Mutating an antibody Fv against bacterial holo-[acyl-carrier-protein] synthase

The target was a bacterial holo-[acyl-carrier-protein] synthase, with this sequence: MIKGIGVDIIDIPRIKKMISGEGRFVEKIYSQNEIRYCQSKYRKEVHYAARFAAKEAFFKALGTGWRYGMKWQDISVEHDELGKPEIKLTGKTLENFNKNQCSHIHLSITHTKEYAAAVVVIE

The starting binder was an antibody Fv: VH: EVQLVQSGAEVKKPGASVKVSCKASGYTFTDYEISWVRQAPGQRLEWMGYINPKNGKTKYNEKFTGRVTITRDTSASTAYMELSSLRSEDTAVYYCARDFPTVPGSIDYDIYYWGQGTLVTVSS VL: DIQMTQSPSSLSASVGDRVTITCRASQDIFGFLNWYQQKPGKAPKLLLYYASDLESGVPSRFSGSGSGTDYTLTISSLQPEDFATYFCQQYLSSEETFGGGTKVEIK

The predicted pose of the binder on its target:
Amino acid sequence: MIKGIGVDIIDIPRIKKMISGEGRFVEKIYSQNEIRYCQSKYRKEVHYAARFAAKEAFFKALGTGWRYGMKWQDISVEHDELGKPEIKLTGKTLENFNKNQCSHIHLSITHTKEYAAAVVVIE
Amino acid sequence: EVQLVQSGAEVKKPGASVKVSCKASGYTFTDYEISWVRQAPGQRLEWMGYINPKNGKTKYNEKFTGRVTITRDTSASTAYMELSSLRSEDTAVYYCARDFPTVPGSIDYDIYYWGQGTLVTVSS
Amino acid sequence: DIQMTQSPSSLSASVGDRVTITCRASQDIFGFLNWYQQKPGKAPKLLLYYASDLESGVPSRFSGSGSGTDYTLTISSLQPEDFATYFCQQYLSSEETFGGGTKVEIK
């Protein structure tokens, strides 16, 4: 049973500006695994933007549920063995996911030169 | 019991400089950045800049660029803010605050812990 | 930088009233917003962080809500000690900015 769906689109140049020059934005939004991954990439801003969109889509899929203690870093976009992006949860967000007996998080990401988009479905 | 204790009130003439100290205790001084914020009478709080006490790196509000210098002494767990070329509109209460963590991946520490404030009066 | 517009600038209320104060950011701040209480001659006191999370020791009559650009502080039943100035702070960017404040006065 689908418990929620969220979609987000984000301007890549905006993310490029937000991640440049200062660590505060990056450290507030992204997990260490995500930072390591994105920093290894040629067009870093594309990968940061995709992960930002995924996290936004995840929050939109929750709507007003699973509140307290959830943080941006709790939602980490990682990859499975085949290189497919997937969301992994930690912290209070994972605890709430399990408490609400959710079974699956489905993620799809795409981008153009200027935009990144993500869709999240929570079952 | 995080505490930031600031130096006492100052009265200065226009054109002078002032240096306010902020001594930190109750935590590891180099684990958090120190921000400086001021509040002129009846005005909103205004961020002036910060220092990373681990490496001494600073960032300033460009409104104050050229007049503000933020420093620290790690052996004394103390940050300093010096404002030069004082004008009457610099009359304000100046606060230090413990701000953003210097340790990567720390998100739960984006909460200001404020010093008691230091009144600086600039009068002819 | 991110501008914070706070309303109202002042209000008069009686003990027991429900009080609502709003902050609007010039761009999405993704919930990176704190609410403070400040009494004359005192440093600001944190009430809420991360838009809605209650700071330790703060009474439950204080609550926060909002997302995107629009955020609200609510005092469900005003008490005598709540007469103060309240303001928001965005901390998404390193150049943190503050709302203009809302002075809550006794009617």
């Amino acid at each position: 049973m689908i418990k929620g769906i969220g979609v987000d689109i984000i301007d890549i140049p905006r993310i490029k500006k937000m991640i440049s020059g200062e660590g505060r934005f990056v450290e507030k939004i992204y997990s260490q695994n995500e930072i390591r991954y994105c920093q290894s990439k040629y067009r870093k801003e594309v990968h940061y933007a995709a992960r930002f969109a995924a996290k936004e889509a995840f929050f939109k899929a929750l709507g007003t549920g699973w509140r307290y203690g959830m943080k941006w870093q709790d939602i980490s976009v990682e990859h499975d063995e085949l290189g497919k992006p997937e969301i992994k949860l930690t912290g209070k967000t994972l605890e709430n996911f399990n408490k609400n007996q959710c079974s699956h998080i489905h993620l799809s990401i795409t981008h153009t030169k200027e935009y990144a988009a993500a869709v999240v479905v929570i079952e | 019991e995080v505490q930031l204790v600031q130096s006492g009130a100052e009265v200065k003439k226009p054109g002078a400089s002032v240096k306010v100290s902020c001594k930190a205790s109750g935590y590891t001084f180099t684990d958090y950045e120190i921000s400086w914020v001021r509040q002129a009478p009846g005005q909103r709080l205004e961020w002036m800049g910060y220092i990373n006490p681990k490496n001494g790196k600073t960032k300033y509000n460009e409104k104050f660029t050229g007049r503000v210098t933020i420093t620290r002494d790690t052996s004394a767990s103390t940050a300093y803010m010096e404002l030069s070329s004082l004008r009457s509109e610099d009359t304000a209460v100046y606060y230090c605050a413990r701000d953003f963590p210097t340790v990567p991946g720390s998100i739960d520490y984006d909460i200001y812990y404020w010093g008691q404030g230091t009144l600086v009066t600039v009068s002819s | 930088d991110i501008q914070m517009t706070q309303s109202p600038s002042s209000l008069s209320a009686s003990v027991g009233d429900r009080v609502t104060i709003t902050c609007r950011a010039s761009q999405d701040i993704f919930g990176f917003l704190n609410w403070y209480q400040q009494k004359p001659g005192k440093a600001p006191k944190l009430l809420l962080y991360y838009a809605s999370d209650l700071e330790s020791g703060v009474p439950s009559r204080f609550s926060g809500s909002g997302s995107g650009t629009d955020y609200t502080l609510t005092i469900s039943s005003l008490q005598p000690e709540d007469f103060a100035t309240y303001f928001c702070q965005q901390y998404l960017s390193s150049e943190e900015t503050f709302g203009g404040g809302t002075k809550v006065e006794i009617k």

All structures and changes in binding here came from computation, not experiment. Residues are numbered sequentially along each chain, not by an antibody scheme.

The starting design sat on a mostly helical face of the target. Heavy-chain Glu33 and Asp99 and light-chain Glu96 formed salt bridges with target Arg24. Heavy-chain Lys59 paired with target Glu22, and heavy-chain Asp108 with target Lys71. Light-chain Phe30, Phe32 and Leu92 covered a hydrophobic patch made of target Met18, Phe25, Ile29, Phe52 and Trp72. Each round mutated the best design so far, called the template, and was judged against it.

Round 1, heavy-chain P104N + light-chain L54Y, gave a far poorer predicted binder. Pro104 in CDR-H3 had only grazed target Gln32, and Leu54 had no lasting contact. The variant could not be placed reliably, and the old contacts did not explain the drop.

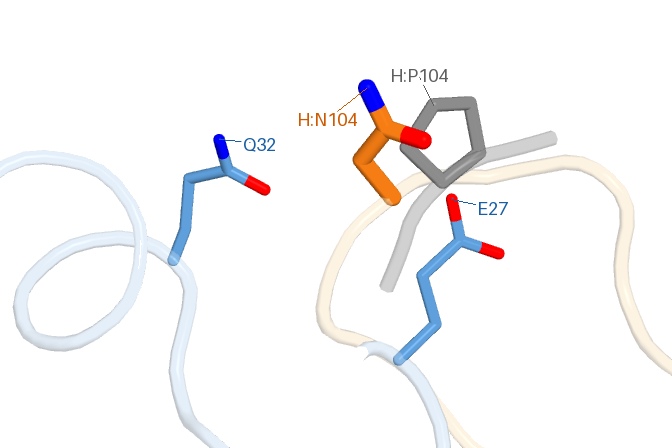
Heavy-chain P104N near target Glu27 and Gln32, with the old side chain gray, the new one orange and target residues blue. Here and below, any dashes link polar atoms that lie close in one sampled model; some don't hold up in repeat predictions, and the text doesn't count them.

Round 2 combined heavy-chain D99Q with light-chain F30W + S94L and was a far poorer predicted binder, with no dependable pose. Gln99 lacked the charge that had paired with target Arg24, and Leu94 lacked the hydroxyl available to target Glu22. Trp30 enlarged a ring lying against target Met18, Phe52 and Trp72. The effects could not be separated.

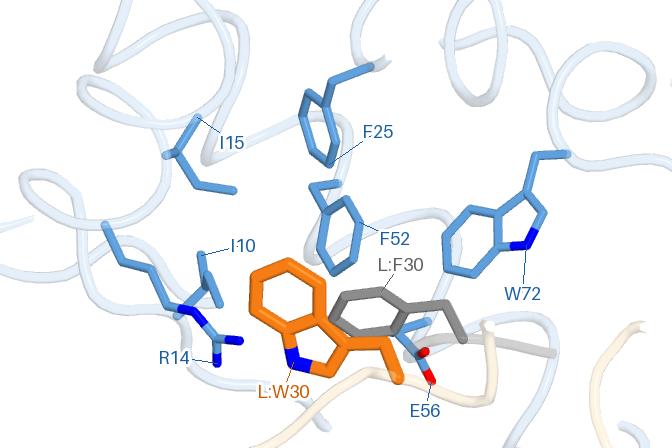
Light-chain F30W among target Ile10, Arg14, Ile15, Phe25, Phe52, Glu56 and Trp72.

In round 3, heavy-chain Y50G + light-chain Y50L + S94E produced a far poorer predicted binder. The heavy-chain tyrosine had rested on target Arg24, while the light-chain one had lain against target Lys71 and hydrogen-bonded to the Trp72 backbone. Losing both rings and putting an acid near target Glu22 may explain why no clear pose emerged.

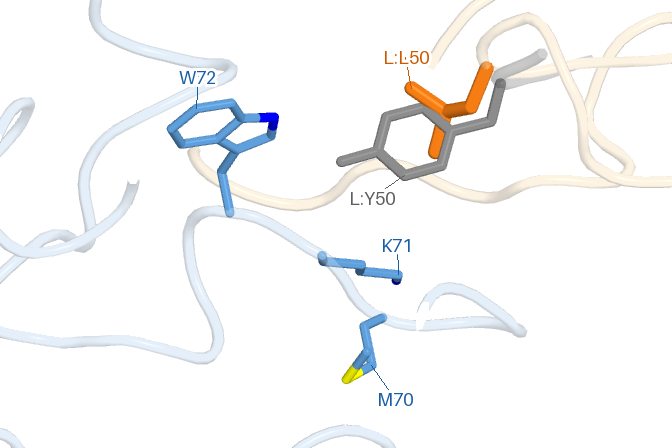
Light-chain Y50L beside target Met70, Lys71 and Trp72.

Round 4, heavy-chain F100Y + P104S + light-chain D28E, left predicted binding about the same, and the template stayed. Tyr100 kept the old ring's packing on target Arg24 and Lys28 but lost Glu27. Ser104 brushed target Glu27 and Gln32. Glu28, like the aspartate before it, sat near the like charge of target Glu56.

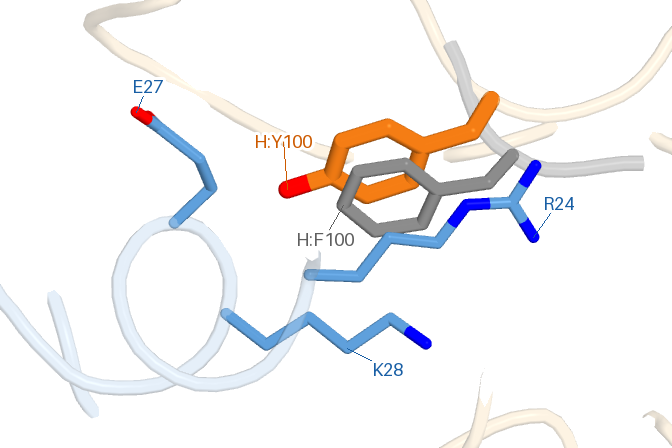
Heavy-chain F100Y beside target Arg24, Glu27 and Lys28.

Round 5 paired heavy-chain F100Y + I107L and yielded a far poorer predicted binder of uncertain placement. Ile107 had only skimmed target Lys71 and Gln73. Since Tyr100 had been tolerated in round 4, Leu107 may have altered the shape of CDR-H3, although the other mutations in that round could have masked a cost.

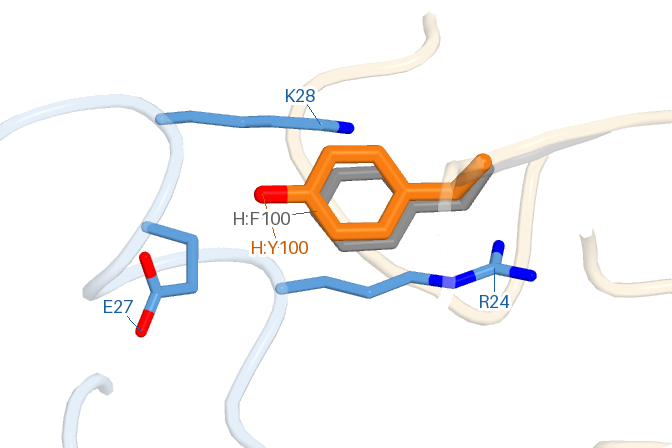
Heavy-chain F100Y near target Arg24, Glu27 and Lys28, with the variant overlaid on the earlier design's pose.

With light-chain F30Y + L54W + S94R, round 6 was a poorer predicted binder. Tyr30 added a hydroxyl at the hydrophobic patch, Trp54 added bulk away from the contacts, and Arg94 replaced the small serine bonded to target Glu22. No trustworthy pose showed which mattered.

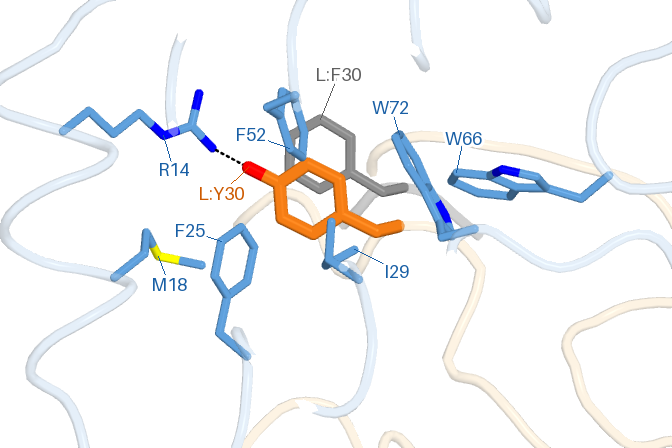
Light-chain F30Y among target Arg14, Met18, Phe25, Ile29, Phe52, Trp66 and Trp72.

Round 7, light-chain D28S + F32H + L54Y, was a far poorer predicted binder and had no settled pose. Phe32 had nestled against target Lys28, Ile29 and Trp72, a surface that a smaller, more polar ring might cover less well. Any benefit of removing the acid near target Glu56 went unseen.

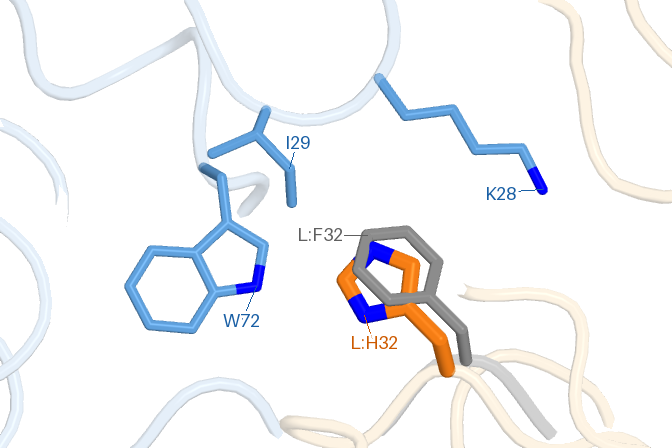
Light-chain F32H beside target Lys28, Ile29 and Trp72.

Round 8 tried heavy-chain D108E + light-chain S94A, again a far poorer predicted binder. Glu108 lengthened the acid paired with target Lys71, and Ala94 dropped the hydroxyl near target Glu22. Both mutations were conservative, yet the pose became unreliable, suggesting that at least one site needed a precise fit.

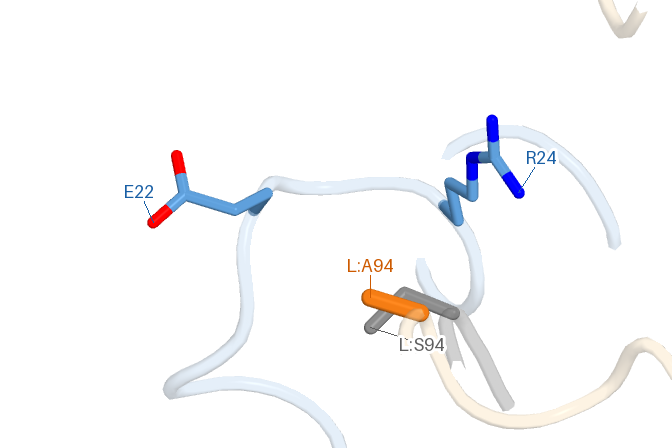
Light-chain S94A near target Glu22 and Arg24.

Light-chain L92V + S94P made round 9 a far poorer predicted binder that could not be positioned with confidence. Leu92 had reached target Met18 and Phe25, where the shorter valine might fall short. Pro94 removed both the hydroxyl and the backbone NH near target Glu22, and could have reshaped CDR-L3.

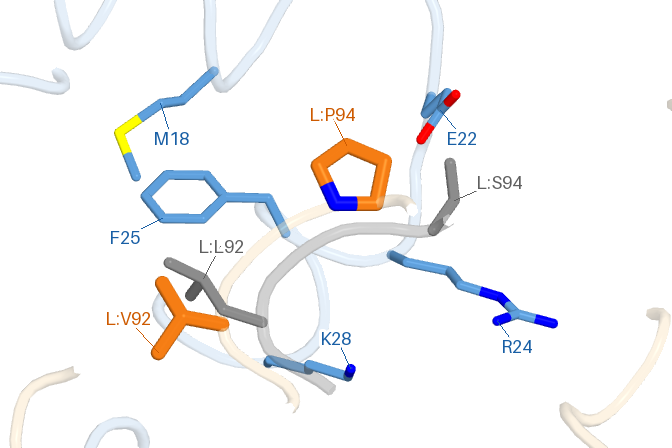
Light-chain L92V + S94P near target Met18, Glu22, Arg24, Phe25 and Lys28, overlaid on the earlier design's pose.

Round 10, heavy-chain F100E + light-chain Y91E + L92W, returned a far poorer predicted binder with no firm pose. Glu100 put an acid where a ring had lain on target Arg24, Glu27 and Lys28. Glu91 replaced a tyrosine whose backbone bonded to target Lys28. Trp92 may have been too bulky for the space by target Met18 and Phe25.

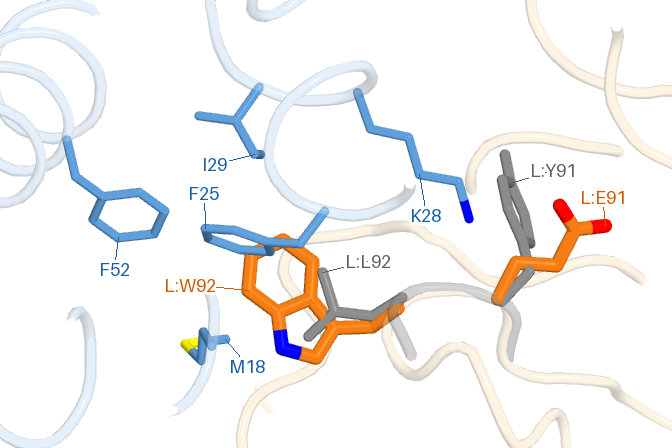
Light-chain L92W + Y91E near target Met18, Phe25, Lys28, Ile29 and Phe52, overlaid on the earlier design's pose.

In round 11, light-chain S52T + S94R was a far poorer predicted binder, also without a reliable placement. Ser52 had no persistent target contact, so suspicion fell on Arg94. Arginine could in principle pair with target Glu22, but it is long and target Arg24 lay close by.

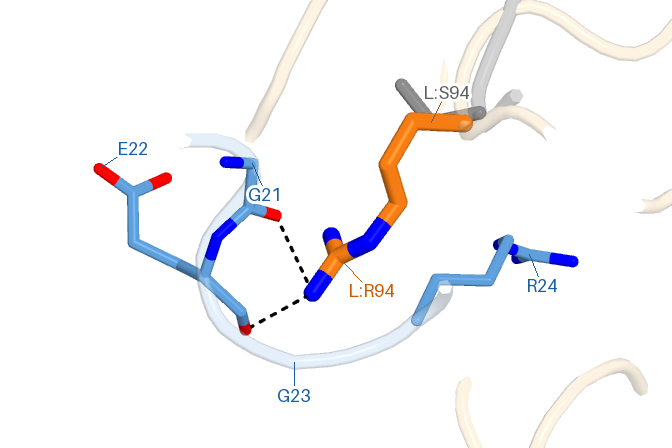
Light-chain S94R near target Gly21, Glu22, Gly23 and Arg24.

Round 12 introduced heavy-chain D99Y + D108Q and gave a far poorer predicted binder. Both CDR-H3 acids were neutralized, ruling out their salt bridges to target Arg24 and Lys71. That plausibly cost the design its defined pose, though the bulk of Tyr99 may have contributed.

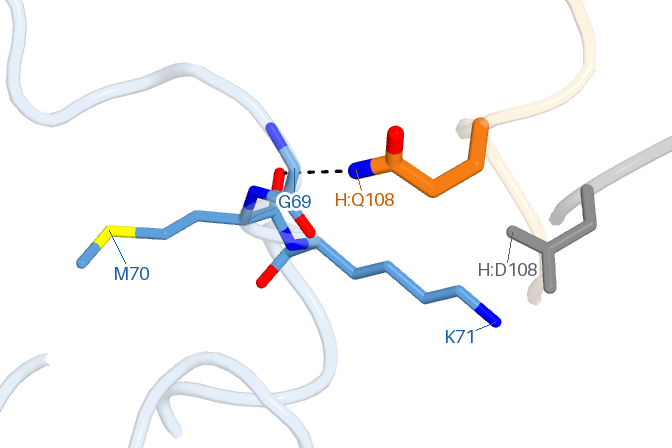
Heavy-chain D108Q near target Gly69, Met70 and Lys71.

Heavy-chain S35W + light-chain F30V, in round 13, was a far poorer predicted binder whose pose was unresolved. Val30 offered less surface to target Met18, Phe52 and Trp72. Ser35 had made no regular target contact, but tryptophan there might have crowded the antibody's own structure.

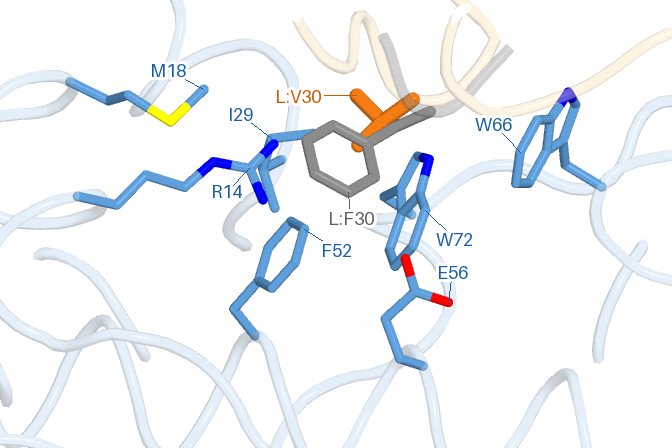
Light-chain F30V among target Arg14, Met18, Ile29, Phe52, Glu56, Trp66 and Trp72.

Round 14, heavy-chain F100H + light-chain F30W, was a better predicted binder and became the template. Trp30 kept target Phe52 and Trp72, gave up Met18, reached Ile10, Arg14 and Phe25, and hydrogen-bonded to Glu56. An indole suits such a site, offering a broad face and a hydrogen-bond donor. His100 packed only on target Arg24. New hydrogen bonds joined heavy-chain Tyr50 to target Glu22 and light-chain Gln27 to target Arg14. Trp30 looked the likelier contributor but was not isolated; its showing in round 2 may have reflected its companions there.

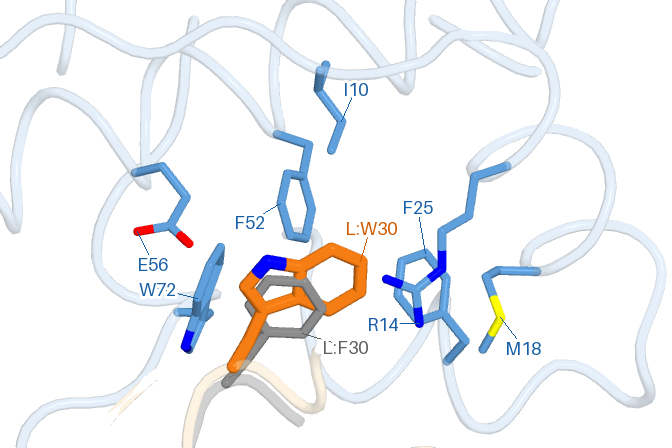
Light-chain F30W among target Ile10, Arg14, Met18, Phe25, Phe52, Glu56 and Trp72.

Round 15 added heavy-chain K57R + light-chain E55R + Y91D, giving a better predicted binder that was carried forward as the template. Asp91 kept the backbone hydrogen bond to target Lys28 and traded the tyrosine's packing for a salt bridge with it. Arg57 just grazed target Glu22, and Arg55 made no lasting contact. Heavy-chain His100 now lay against target Lys28, and heavy-chain Ile107 and Tyr109 gained contacts with target Lys71, while heavy-chain Tyr50 lost its bond to Glu22. The salt bridge was a plausible cause, though not a proven one. Glu91 had not helped visibly in round 10, perhaps because of its extra length or the accompanying mutations.

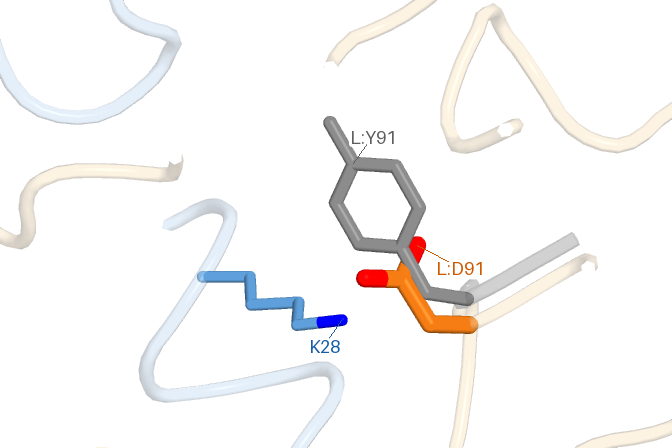
Light-chain Y91D beside target Lys28.

Round 16, heavy-chain Y50H + R57Y + Y109H, was a poorer predicted binder. Tyr109 had hydrogen-bonded to target Gln73 and to the backbone of Lys28 and Trp72; the shorter His109 kept only the packing on Lys71. His50 and Tyr57 lost faint contacts with target Glu22. Heavy-chain Ile107 lost its bond to target Lys71, and heavy-chain His100 switched its bond from target Glu27 to Lys28. Small light-chain gains apparently did not offset the missing tyrosine bonds.

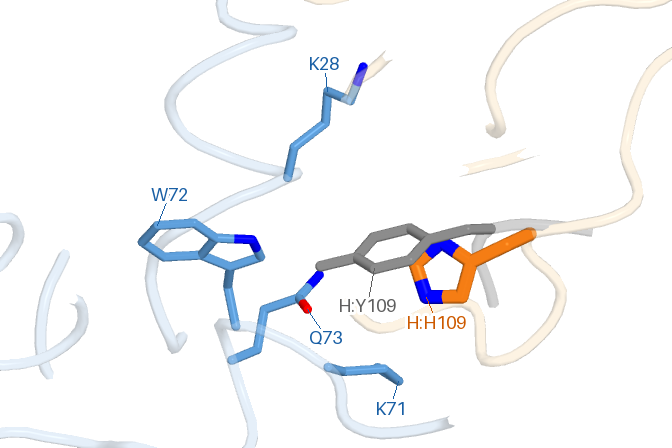
Heavy-chain Y109H near target Lys28, Lys71, Trp72 and Gln73.

Light-chain D53R + S94A, in round 17, gave a far poorer predicted binder. Ser94 had packed on target Arg24 and bonded through its backbone to target Glu22, whereas Ala94 hardly reached either. Asp53 had brushed target Tyr68 and Gly69, and Arg53 brushed Trp66 and Met70 instead. Heavy-chain His100 again moved its bond from target Glu27 to Lys28. Alanine retains a backbone NH, so the serine may have helped hold the loop in position.

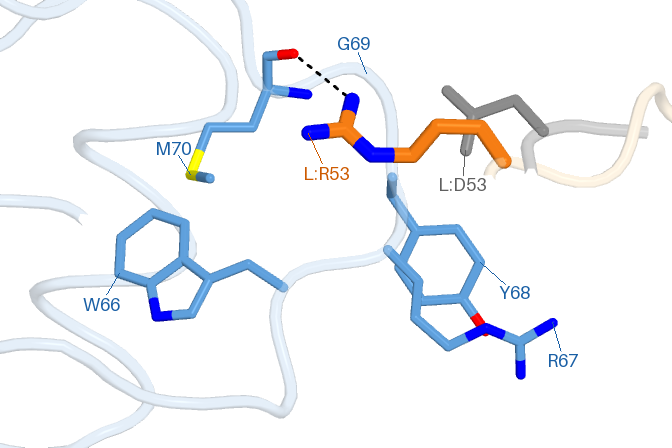
Light-chain D53R near target Trp66, Arg67, Tyr68, Gly69 and Met70.

The best design came from round 15 and carried heavy-chain K57R + F100H and light-chain F30W + E55R + Y91D. It was a far better predicted binder than the start, with a confidently modelled interface. Its sequence was: VH: EVQLVQSGAEVKKPGASVKVSCKASGYTFTDYEISWVRQAPGQRLEWMGYINPKNGRTKYNEKFTGRVTITRDTSASTAYMELSSLRSEDTAVYYCARDHPTVPGSIDYDIYYWGQGTLVTVSS VL: DIQMTQSPSSLSASVGDRVTITCRASQDIWGFLNWYQQKPGKAPKLLLYYASDLRSGVPSRFSGSGSGTDYTLTISSLQPEDFATYFCQQDLSSEETFGGGTKVEIK

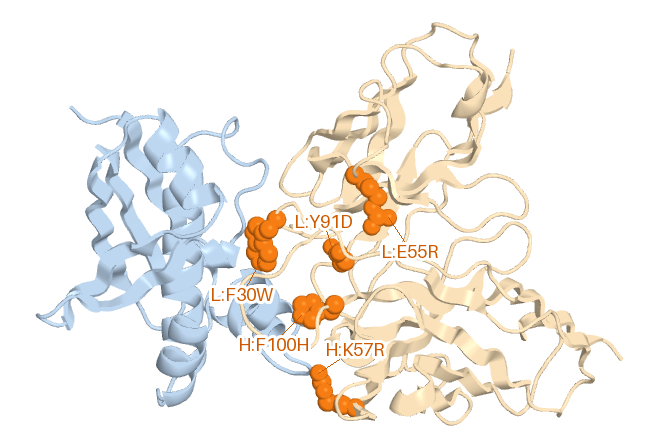
The whole final complex, with the target pale blue, the binder pale orange and side chains that differ from the start as orange spheres.

The predictions favored matching the target's charges: heavy-chain Glu33 and Asp99 and light-chain Glu96 around Arg24, light-chain Asp91 at Lys28, and heavy-chain Lys59 at Glu22. On the hydrophobic patch they favored light-chain Trp30 against target Arg14, Phe25 and Phe52, Phe32 against Ile29 and Trp72, and Leu92 against Met18 and Phe25. Hydrogen-bonding rings suited the polar surroundings, with heavy-chain His100 at target Glu27, and heavy-chain Tyr109 and light-chain Tyr50 around target Trp72.

The predictions disfavored designs that neutralized heavy-chain Asp99, altered heavy-chain Asp108, shrank the contacting light-chain aromatics at positions 30, 32 and 50, or resized light-chain Leu92. Every variant that replaced light-chain Ser94 was a poorer predicted binder, which argues for keeping that small polar residue between target Glu22 and Arg24. No mutation was tested alone, so these preferences remain inferences from combinations.